Q: What surface of the target, a HEPN domain-containing protein, does this nanobody cover?

The target sequence is MPVSRDCFLDIAKDSLKNSGEQWTRNAISRSYYFMFHSVKSIIIDKAPDRDKAGNRLPFGEHKRLSEYLCSGDAAEDYSLDGPTAEKIGMKLRSAHQKRCDADYALEKKINRIDALKMVVAAEEVARDVDSLSKP

The starting nanobody is QVQLQESGGGLVQPGGSLRLSCAASGFDIDRYIMSWVRQAPGEGREWVSTIIISLGLAYYADSVKGRFTIARDNVKNTLYLLMDSLKSDDTAVYYCARDSLFRADYDYWGQGTQVTVSS

The predicted pose of the binder on its target:
């Protein structure tokens, strides 16, 4: 049976039942992907790889998505509430940086509180996404 | 607008108890990470306790573990700090604060309530 995106948040919360930085890092990573997939449920197509002037953006897919929301372009293209889409974009941008640290910065100390904040933020983004789906 | 208002402080003898309250308005405390922070005269701010209501989790500084309890009232949108076995070292202004989700800081603070523990 396939899984829903909720499984990522479930894994994040279960990871935080354990002590140790590996679990903290896992919780951050899984919370981010829950957030990412929540956003992708309404931003179905790939985020543009060019700005409105036609210049190629020097970003990967994750940053393209958050910048697409932050710029207001996603809201225009998908007919979404502008302030809410921008707020989601800003949260996704910040969360992406935390996920990159958790997954790749092995020498950095990652605090448990950052993982707990990420779970709360992921739940908030999901609620914001739900509000956009009910116009 | 977001507001936090602490109350319940006072003068108490060592070994005594107090209950601090923090009434929140303009937001639902169930959706945020809430903390108590204290500041003794001439000292920096010291973290006391944090509650993450949506996860059912509470955390305490080592200096207060076993003596303080963070709690909330669902109906009143109010955060509490139940303080037992008070010591002179607990003398401080106590603030409730809303933790920032993406910064190492607090978004909003109350005005504080004074707790004085002395003979």
């Amino acid at each position: 049976m396939p899984v829903s995106r909720d499984c990522f948040l479930d894994i994040a919360k279960d990871s935080l039942k354990n002590s140790g930085e590996q679990w903290t890092r896992n919780a951050i990573s899984r919370s981010y992907y829950f957030m990412f997939h929540s956003v992708k449920s309404i931003i179905i197509d790939k985020a543009p790889d060019r700005d409105k002037a036609g210049n190629r953006l020097p970003f990967g897919e994750h940053k393209r998505l958050s910048e697409y929301l932050c710029s207001g372009d996603a809201a225009e293209d998908y007919s979404l509430d502008g302030p809410t889409a921008e707020k989601i974009g800003m949260k996704l941008r910040s969360a992406h940086q935390k996920r990159c640290d958790a997954d790749y910065a092995l020498e950095k100390k990652i605090n448990r509180i950052d993982a707990l904040k990420m779970v709360v933020a992921a739940e908030e983004v999901a609620r914001d996404v739900d509000s956009l789906s009910k116009p | 607008q977001v507001q936090l208002q602490e109350s319940g402080g006072g003068l108490v003898q060592p070994g005594g108890s107090l209950r601090l309250s923090c009434a929140a308005s303009g937001f639902d405390i169930d959706r945020y990470i809430m903390s108590w922070v204290r500041q003794a005269p001439g000292e920096g701010r010291e973290w006391v306790s944090t509650i993450i209501i949506s996860l059912g989790l509470a955390y305490y500084a080592d200096s207060v573990k076993g003596r303080f309890t963070i709690a909330r009232d669902n109906v009143k949108n109010t955060l509490y700090l139940l303080m037992d076995s008070l010591k002179s070292d607990d003398t401080a202004v106590y603030y409730c604060a809303r933790d920032s989700l993406f910064r190492a800081d607090y978004d909003y603070w109350g005005q504080g309530t004074q707790v004085t523990v002395s003979s």

A: It covers a helical surface where the target's nonpolar Leu116, Val120 and Ala121 lie among charged residues such as Lys117 and Arg127. The site extends to target Lys13 and to the stretch from Lys91 to Ala95. Every structure and outcome here is predicted, and none is measured. Numbering runs sequentially along each chain, with no antibody scheme.

Q: Can I order Ile52Leu, in the binder's CDR2, without losing binding?

A: Yes, predicted binding improves greatly, and this variant becomes the baseline. Isoleucine touches target Leu116, while leucine reaches both Leu116 and Val120. Binder Ile33 also gains contact with target Ile113 and Leu116, although binder Asp99 loses its salt bridge to Lys117. Moving the branch one carbon outward may fit this nonpolar patch better.

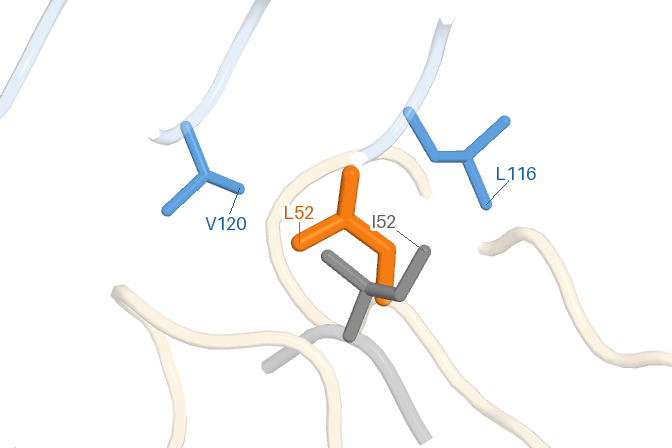
Ile52Leu beside target Leu116 and Val120, with the old side chain gray, the new one orange and target residues blue. Only one of the repeated predictions is pictured each time, with dashes for its possible hydrogen bonds; the discussion ignores those that don't recur across predictions.

Q: Does Phe102Val, in CDR3, bind less well than that baseline?

A: Yes, far less well in the prediction. The phenylalanine ring lies against target Lys91, Ser94, Ala95 and Ala121, and with valine the binder cannot be placed reliably. Valine is probably too short to span those residues.

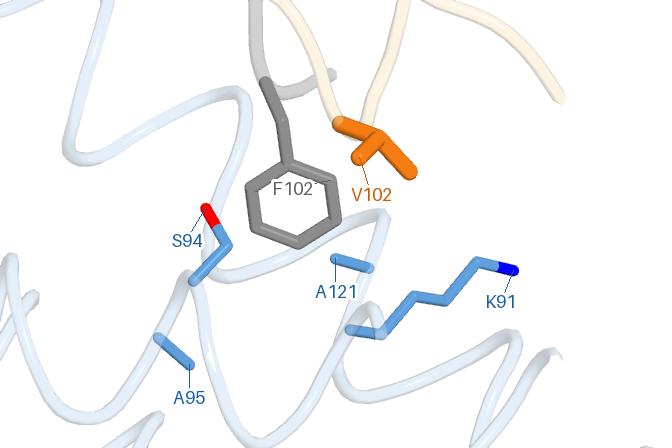
Phe102Val with target Lys91, Ser94, Ala95 and Ala121.

Q: Is Tyr32Phe, in CDR1, a gain or a loss for binding?

A: A predicted loss. Tyrosine rests on target Val120 and hydrogen bonds to Glu124. Phenylalanine, lacking the hydroxyl, only grazes Glu124. A wholly nonpolar ring may be a poor neighbor for that carboxylate.

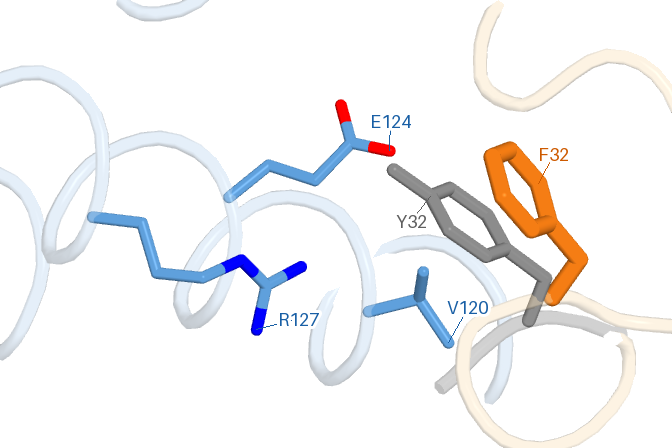
Tyr32Phe near target Val120, Glu124 and Arg127.

Q: Does Ile33Val, next along CDR1, reduce the binder's hold?

A: No, the modelled hold becomes much firmer, and the baseline now carries Ile33Val with Ile52Leu. Isoleucine contacts target Ile113, Leu116, Lys117 and Val120, whereas valine keeps only Leu116 and Lys117. However, the binder's framework Trp47 and CDR2 Thr50 now meet target Ile113, and its Asp99 rests against Lys117. Trimming one carbon may let the surrounding residues settle closer.

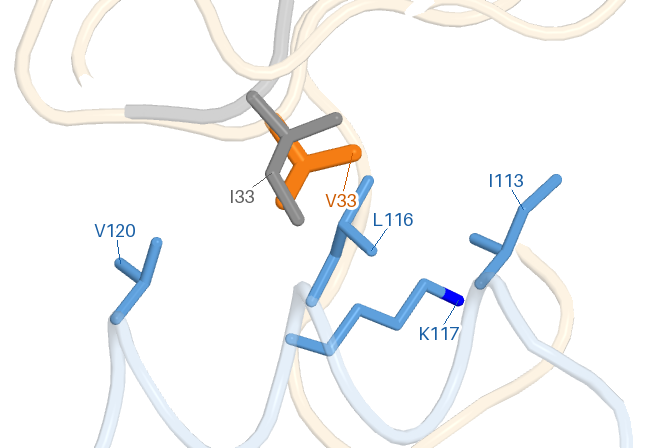
Ile33Val among target Ile113, Leu116, Lys117 and Val120.

Q: After Phe102Tyr, how well does the nanobody bind?

A: Much less well than before, by prediction. The ring keeps target Lys91 and picks up Met90, but leaves Ser94, Ala95 and Ala121. Binder Tyr32 also comes off target Val120. The added hydroxyl seems hard to accommodate where phenylalanine sits.

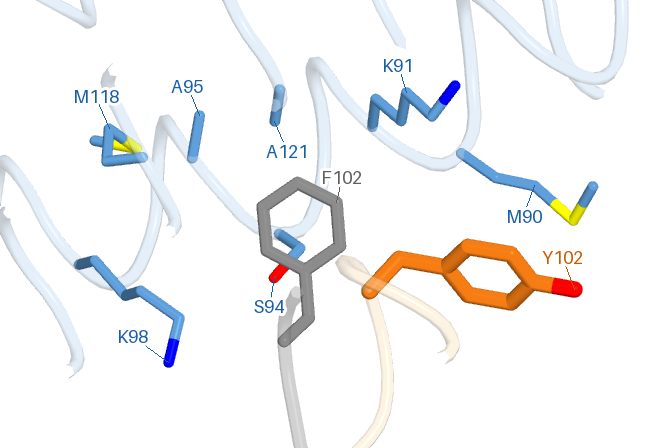
Phe102Tyr with target residues including Met90, Lys91, Ser94, Ala95 and Ala121.

Q: Were the binder to carry Ser100Gly, in CDR3, how would it fare?

A: It is expected to fare worse than the baseline. Both residues make a backbone hydrogen bond to target Lys117, so the contacts do not explain the drop. Glycine might make the loop more flexible and costlier to hold in place.

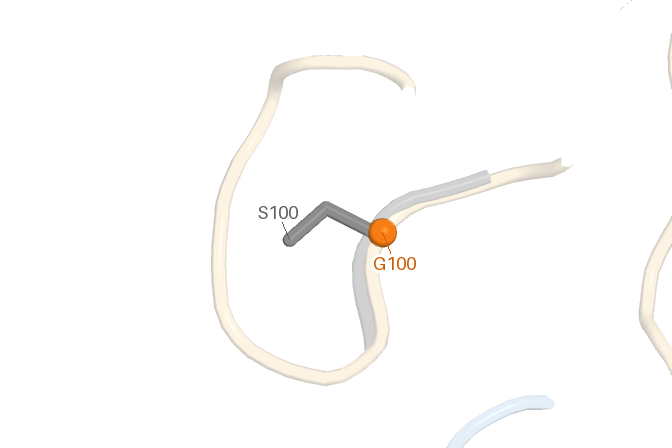
Ser100Gly, with no target residue close enough to be drawn.

Q: Can I order Leu55Tyr, in CDR2, and expect to keep binding?

A: No, predicted binding drops. In the baseline, leucine touches only target Lys13. Tyrosine keeps that contact, adds Val119 and Glu123, and hydrogen bonds to the latter, while binder Leu57 gains target Leu116. These additions do not account for the loss, though fitting in the larger ring may have a cost.

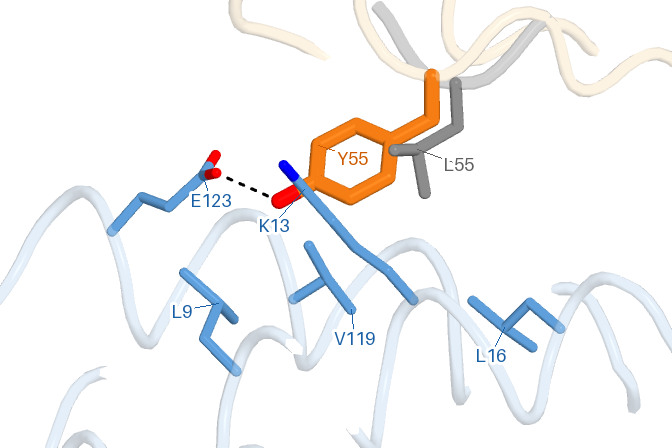
Leu55Tyr near target Leu9, Lys13, Leu16, Val119 and Glu123.

Q: Does the Tyr32Gly variant bind less well than the baseline?

A: Yes, computed binding is far weaker. The packing against target Val120 and the hydrogen bond to Glu124 dwindle to glancing contacts. Binder Val33 trades target Leu116 and Lys117 for Val120, and binder Trp47 leaves Ile113. Binder Ser54 gains a hydrogen bond to target Glu123 and binder Leu55 reaches Val119, but these apparently cannot make up for the missing ring.

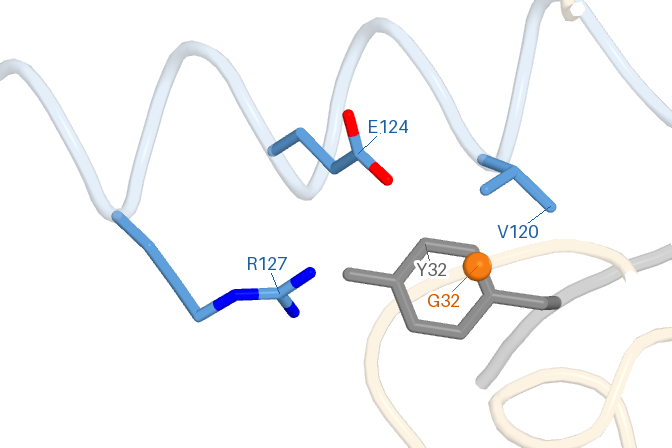
Tyr32Gly beside target Val120, Glu124 and Arg127.

Q: Is Tyr32His a gain or a loss?

A: Seemingly neither: the prediction is a wash, and the baseline keeps tyrosine. Histidine only brushes target Glu124, without tyrosine's hydrogen bond or its packing against Val120. Phenylalanine has much the same contacts yet does worse, so contacts alone do not separate them. A ring with some polarity may be what suits this position.

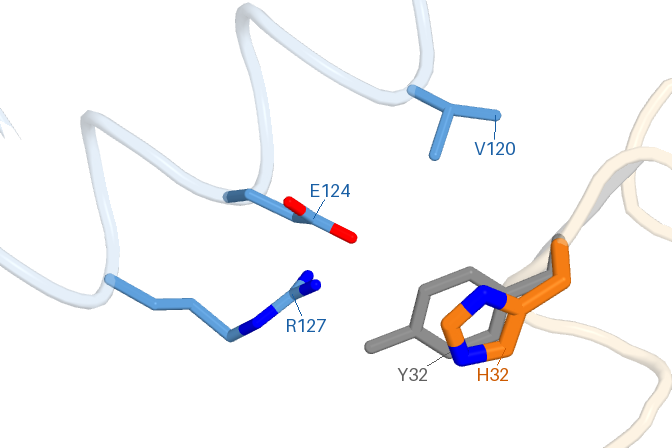
Tyr32His with target Val120, Glu124 and Arg127.

Q: Does Val33Glu loosen the hold on the target?

A: Yes, the predicted hold is greatly reduced. Valine sits against target Leu116 and Lys117, while the glutamate variant has no dependable bound arrangement. Even with a lysine nearby, burying a carboxylate beside nonpolar side chains is probably too costly.

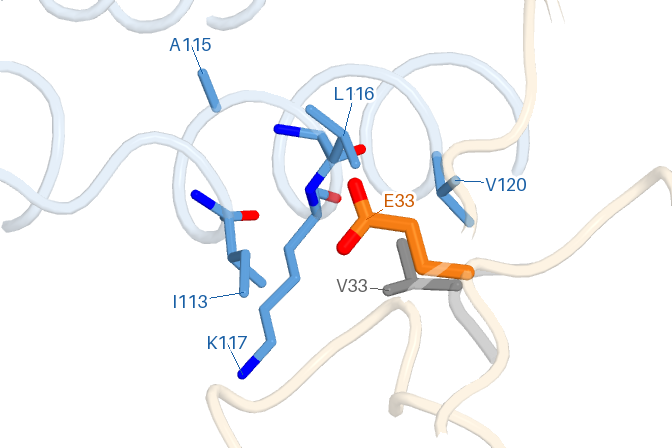
Val33Glu laid onto the baseline pose, near target Ile113, Leu116, Lys117 and Val120.

Q: How well does the nanobody bind after Phe102Ser?

A: Far less well in the model, and it shifts on the target. Serine touches target Met90 and Lys91, giving up the ring's contacts with Ser94, Ala95 and Ala121. Binder Tyr32 loses target Val120 and Glu124, and binder Val33 loses Leu116. New contacts form, from binder Val33 and Leu55 to target Val120 and from binder Tyr59 to Ile113. The rearrangement suggests that phenylalanine helps anchor the whole interface.

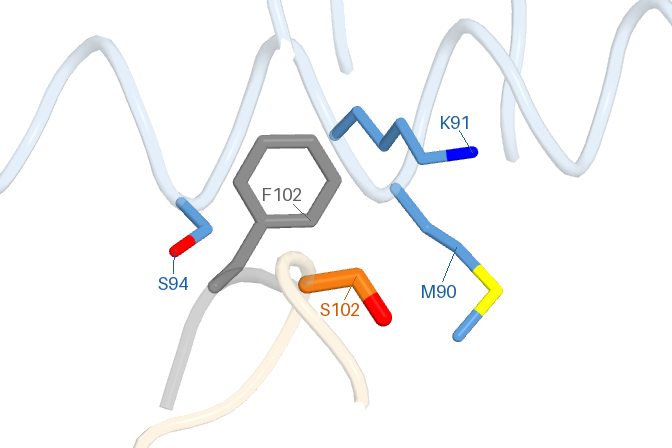
Phe102Ser with the old binder laid onto the new pose, beside target Met90, Lys91 and Ser94.

Q: How would a binder carrying Leu52Gly fare against the baseline?

A: Far worse, according to the prediction. Leucine bridges target Leu116 and Val120, and with glycine no convincing complex emerges. Removing the side chain probably leaves a gap over the nonpolar patch and may also loosen CDR2.

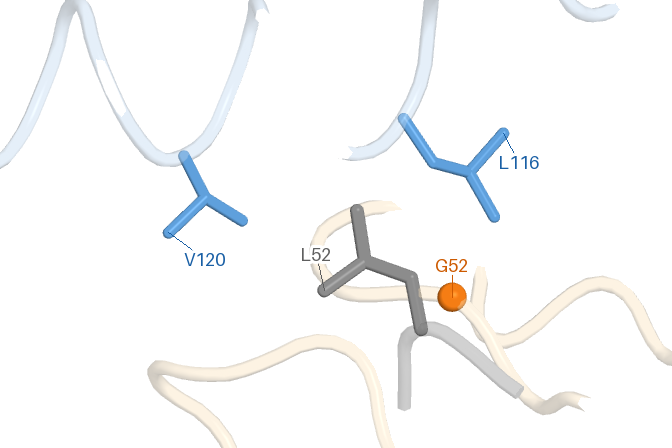
Leu52Gly laid onto the baseline pose, with target Leu116 and Val120.

Q: Can I order Val33Trp without giving up binding?

A: No, binding is expected to drop sharply. Valine fits against target Leu116 and Lys117, but with tryptophan the binder's placement becomes uncertain. Since even isoleucine does much worse than valine here, there is probably no room for an indole.

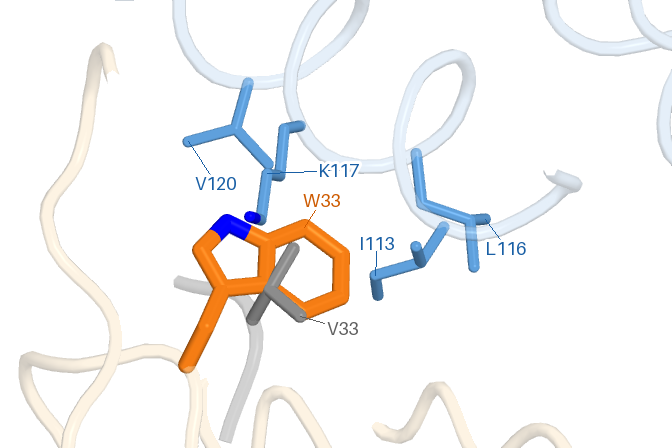
Val33Trp among target Ile113, Leu116, Lys117 and Val120.

Q: Does Leu55Trp bind less well than the baseline?

A: Yes, much less well as modelled. Tryptophan extends beyond target Lys13 to Leu16, Leu116 and Val119, and hydrogen bonds to the Leu116 backbone. Meanwhile, binder Tyr32 loses target Val120 and touches Glu124 without its hydrogen bond, binder Val33 moves from Leu116 to Val120, and binder Tyr59 gains Ile113. The bulky ring may win its contacts at the expense of CDR1's fit.

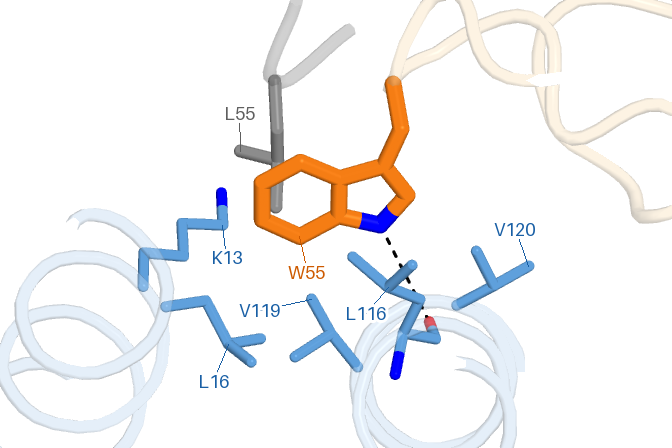
Leu55Trp with target Lys13, Leu16, Leu116, Val119 and Val120.

Q: Does Leu101Glu, in CDR3, count as a gain or a loss?

A: A large predicted loss. Leucine nestles against target Lys117, Val120 and Ala121, whereas the glutamate variant finds no trustworthy position. A charge would likely shed water here and get little back from the valine and alanine.

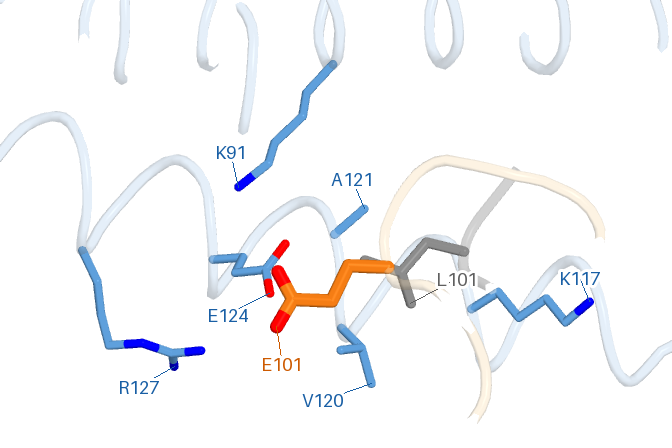
Leu101Glu laid onto the baseline pose, with target residues including Lys117, Val120, Ala121 and Glu124.

Q: Does Leu55Asp reduce how well the binder holds on?

A: Yes, the computed hold is far weaker. Leucine lies against target Lys13, and although aspartate could in principle pair with that lysine, no reliable complex is predicted. Leucine may be using the lysine's hydrocarbon stem, which a short, charged side chain would cover poorly.

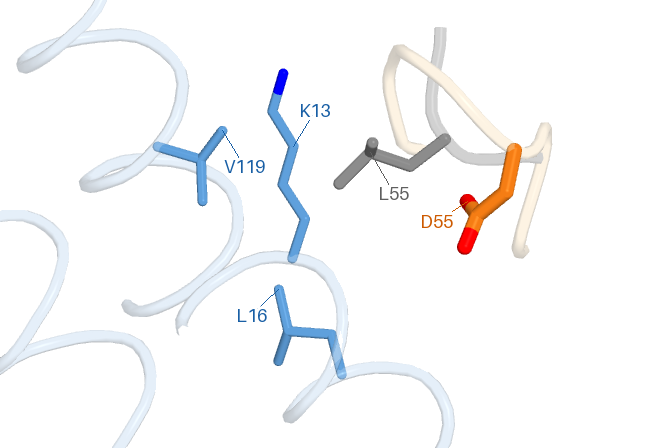
Leu55Asp laid onto the baseline pose, near target Lys13, Leu16 and Val119.

Q: After Val33Gln, how well does it bind?

A: Predicted binding is much poorer than before. Valine's contacts with target Leu116 and Lys117 give way to an uncertain placement. Glutamine is neutral, so charge alone is unlikely to explain the glutamate result. Taken together, the variants here point to a need for something small and nonpolar.

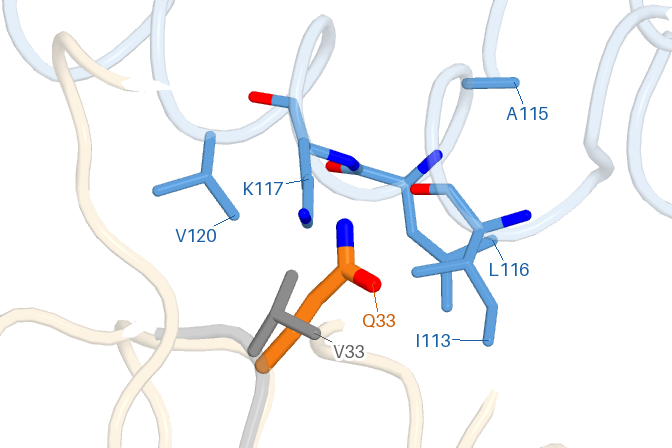
Val33Gln laid onto the baseline pose, beside target Ile113, Leu116, Lys117 and Val120.

Q: Were the binder to carry Arg31Gln, in CDR1, how would it compare?

A: It is expected to do far worse than the baseline. Arginine lies against target Arg127 despite their like charges. Glutamine only skims target Val120 and Arg127, and binder Tyr32 loses its contact with Val120. Arginines can stack their flat ends together, so the packing may be worth more than the repulsion costs.

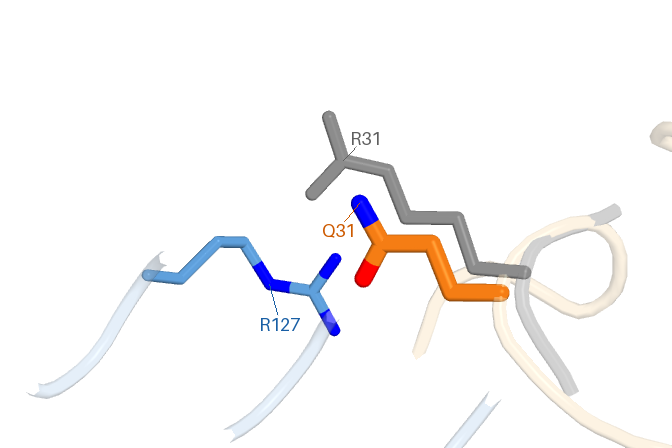
Arg31Gln beside target Arg127.

Q: Which design comes out best overall?

A: The variant with the mutations Ile33Val and Ile52Leu. It is predicted to bind far better than the start, and its interface is modelled with confidence.

Its sequence is QVQLQESGGGLVQPGGSLRLSCAASGFDIDRYVMSWVRQAPGEGREWVSTILISLGLAYYADSVKGRFTIARDNVKNTLYLLMDSLKSDDTAVYYCARDSLFRADYDYWGQGTQVTVSS

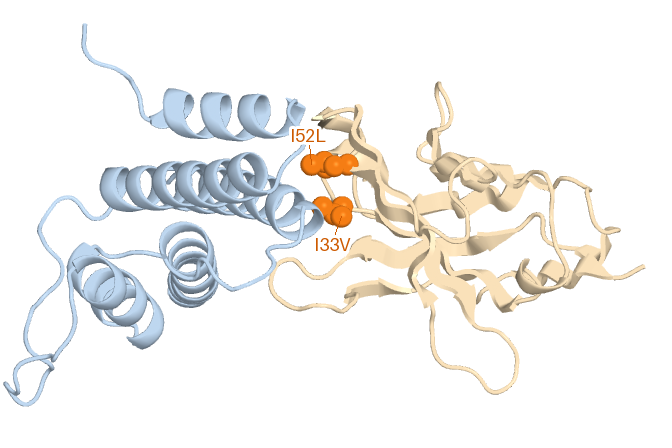
The whole final complex, with the target pale blue, the binder pale orange and the side chains of binder Val33 and Leu52 as orange spheres.

Q: What does this target want from a binder?

A: The predictions favor closely fitted nonpolar side chains over target Leu116, Lys117, Val120 and Ala121: a small valine at binder position 33 and leucines at 52 and 101. At binder position 102 they favor phenylalanine, which spans target Lys91, Ser94, Ala95 and Ala121, over both smaller residues and tyrosine.

Around that core, they favor keeping the binder's Arg31 against target Arg127, a polar ring such as tyrosine or histidine at 32, leucine at 55, and serine over glycine at 100, where the CDR3 backbone hydrogen bonds to target Lys117. They disfavor acidic residues at binder positions 33, 55 and 101, glutamine at 31 and 33, glycine at 32 and 52, and large rings at 33 and 55, even when a ring touches more of the target.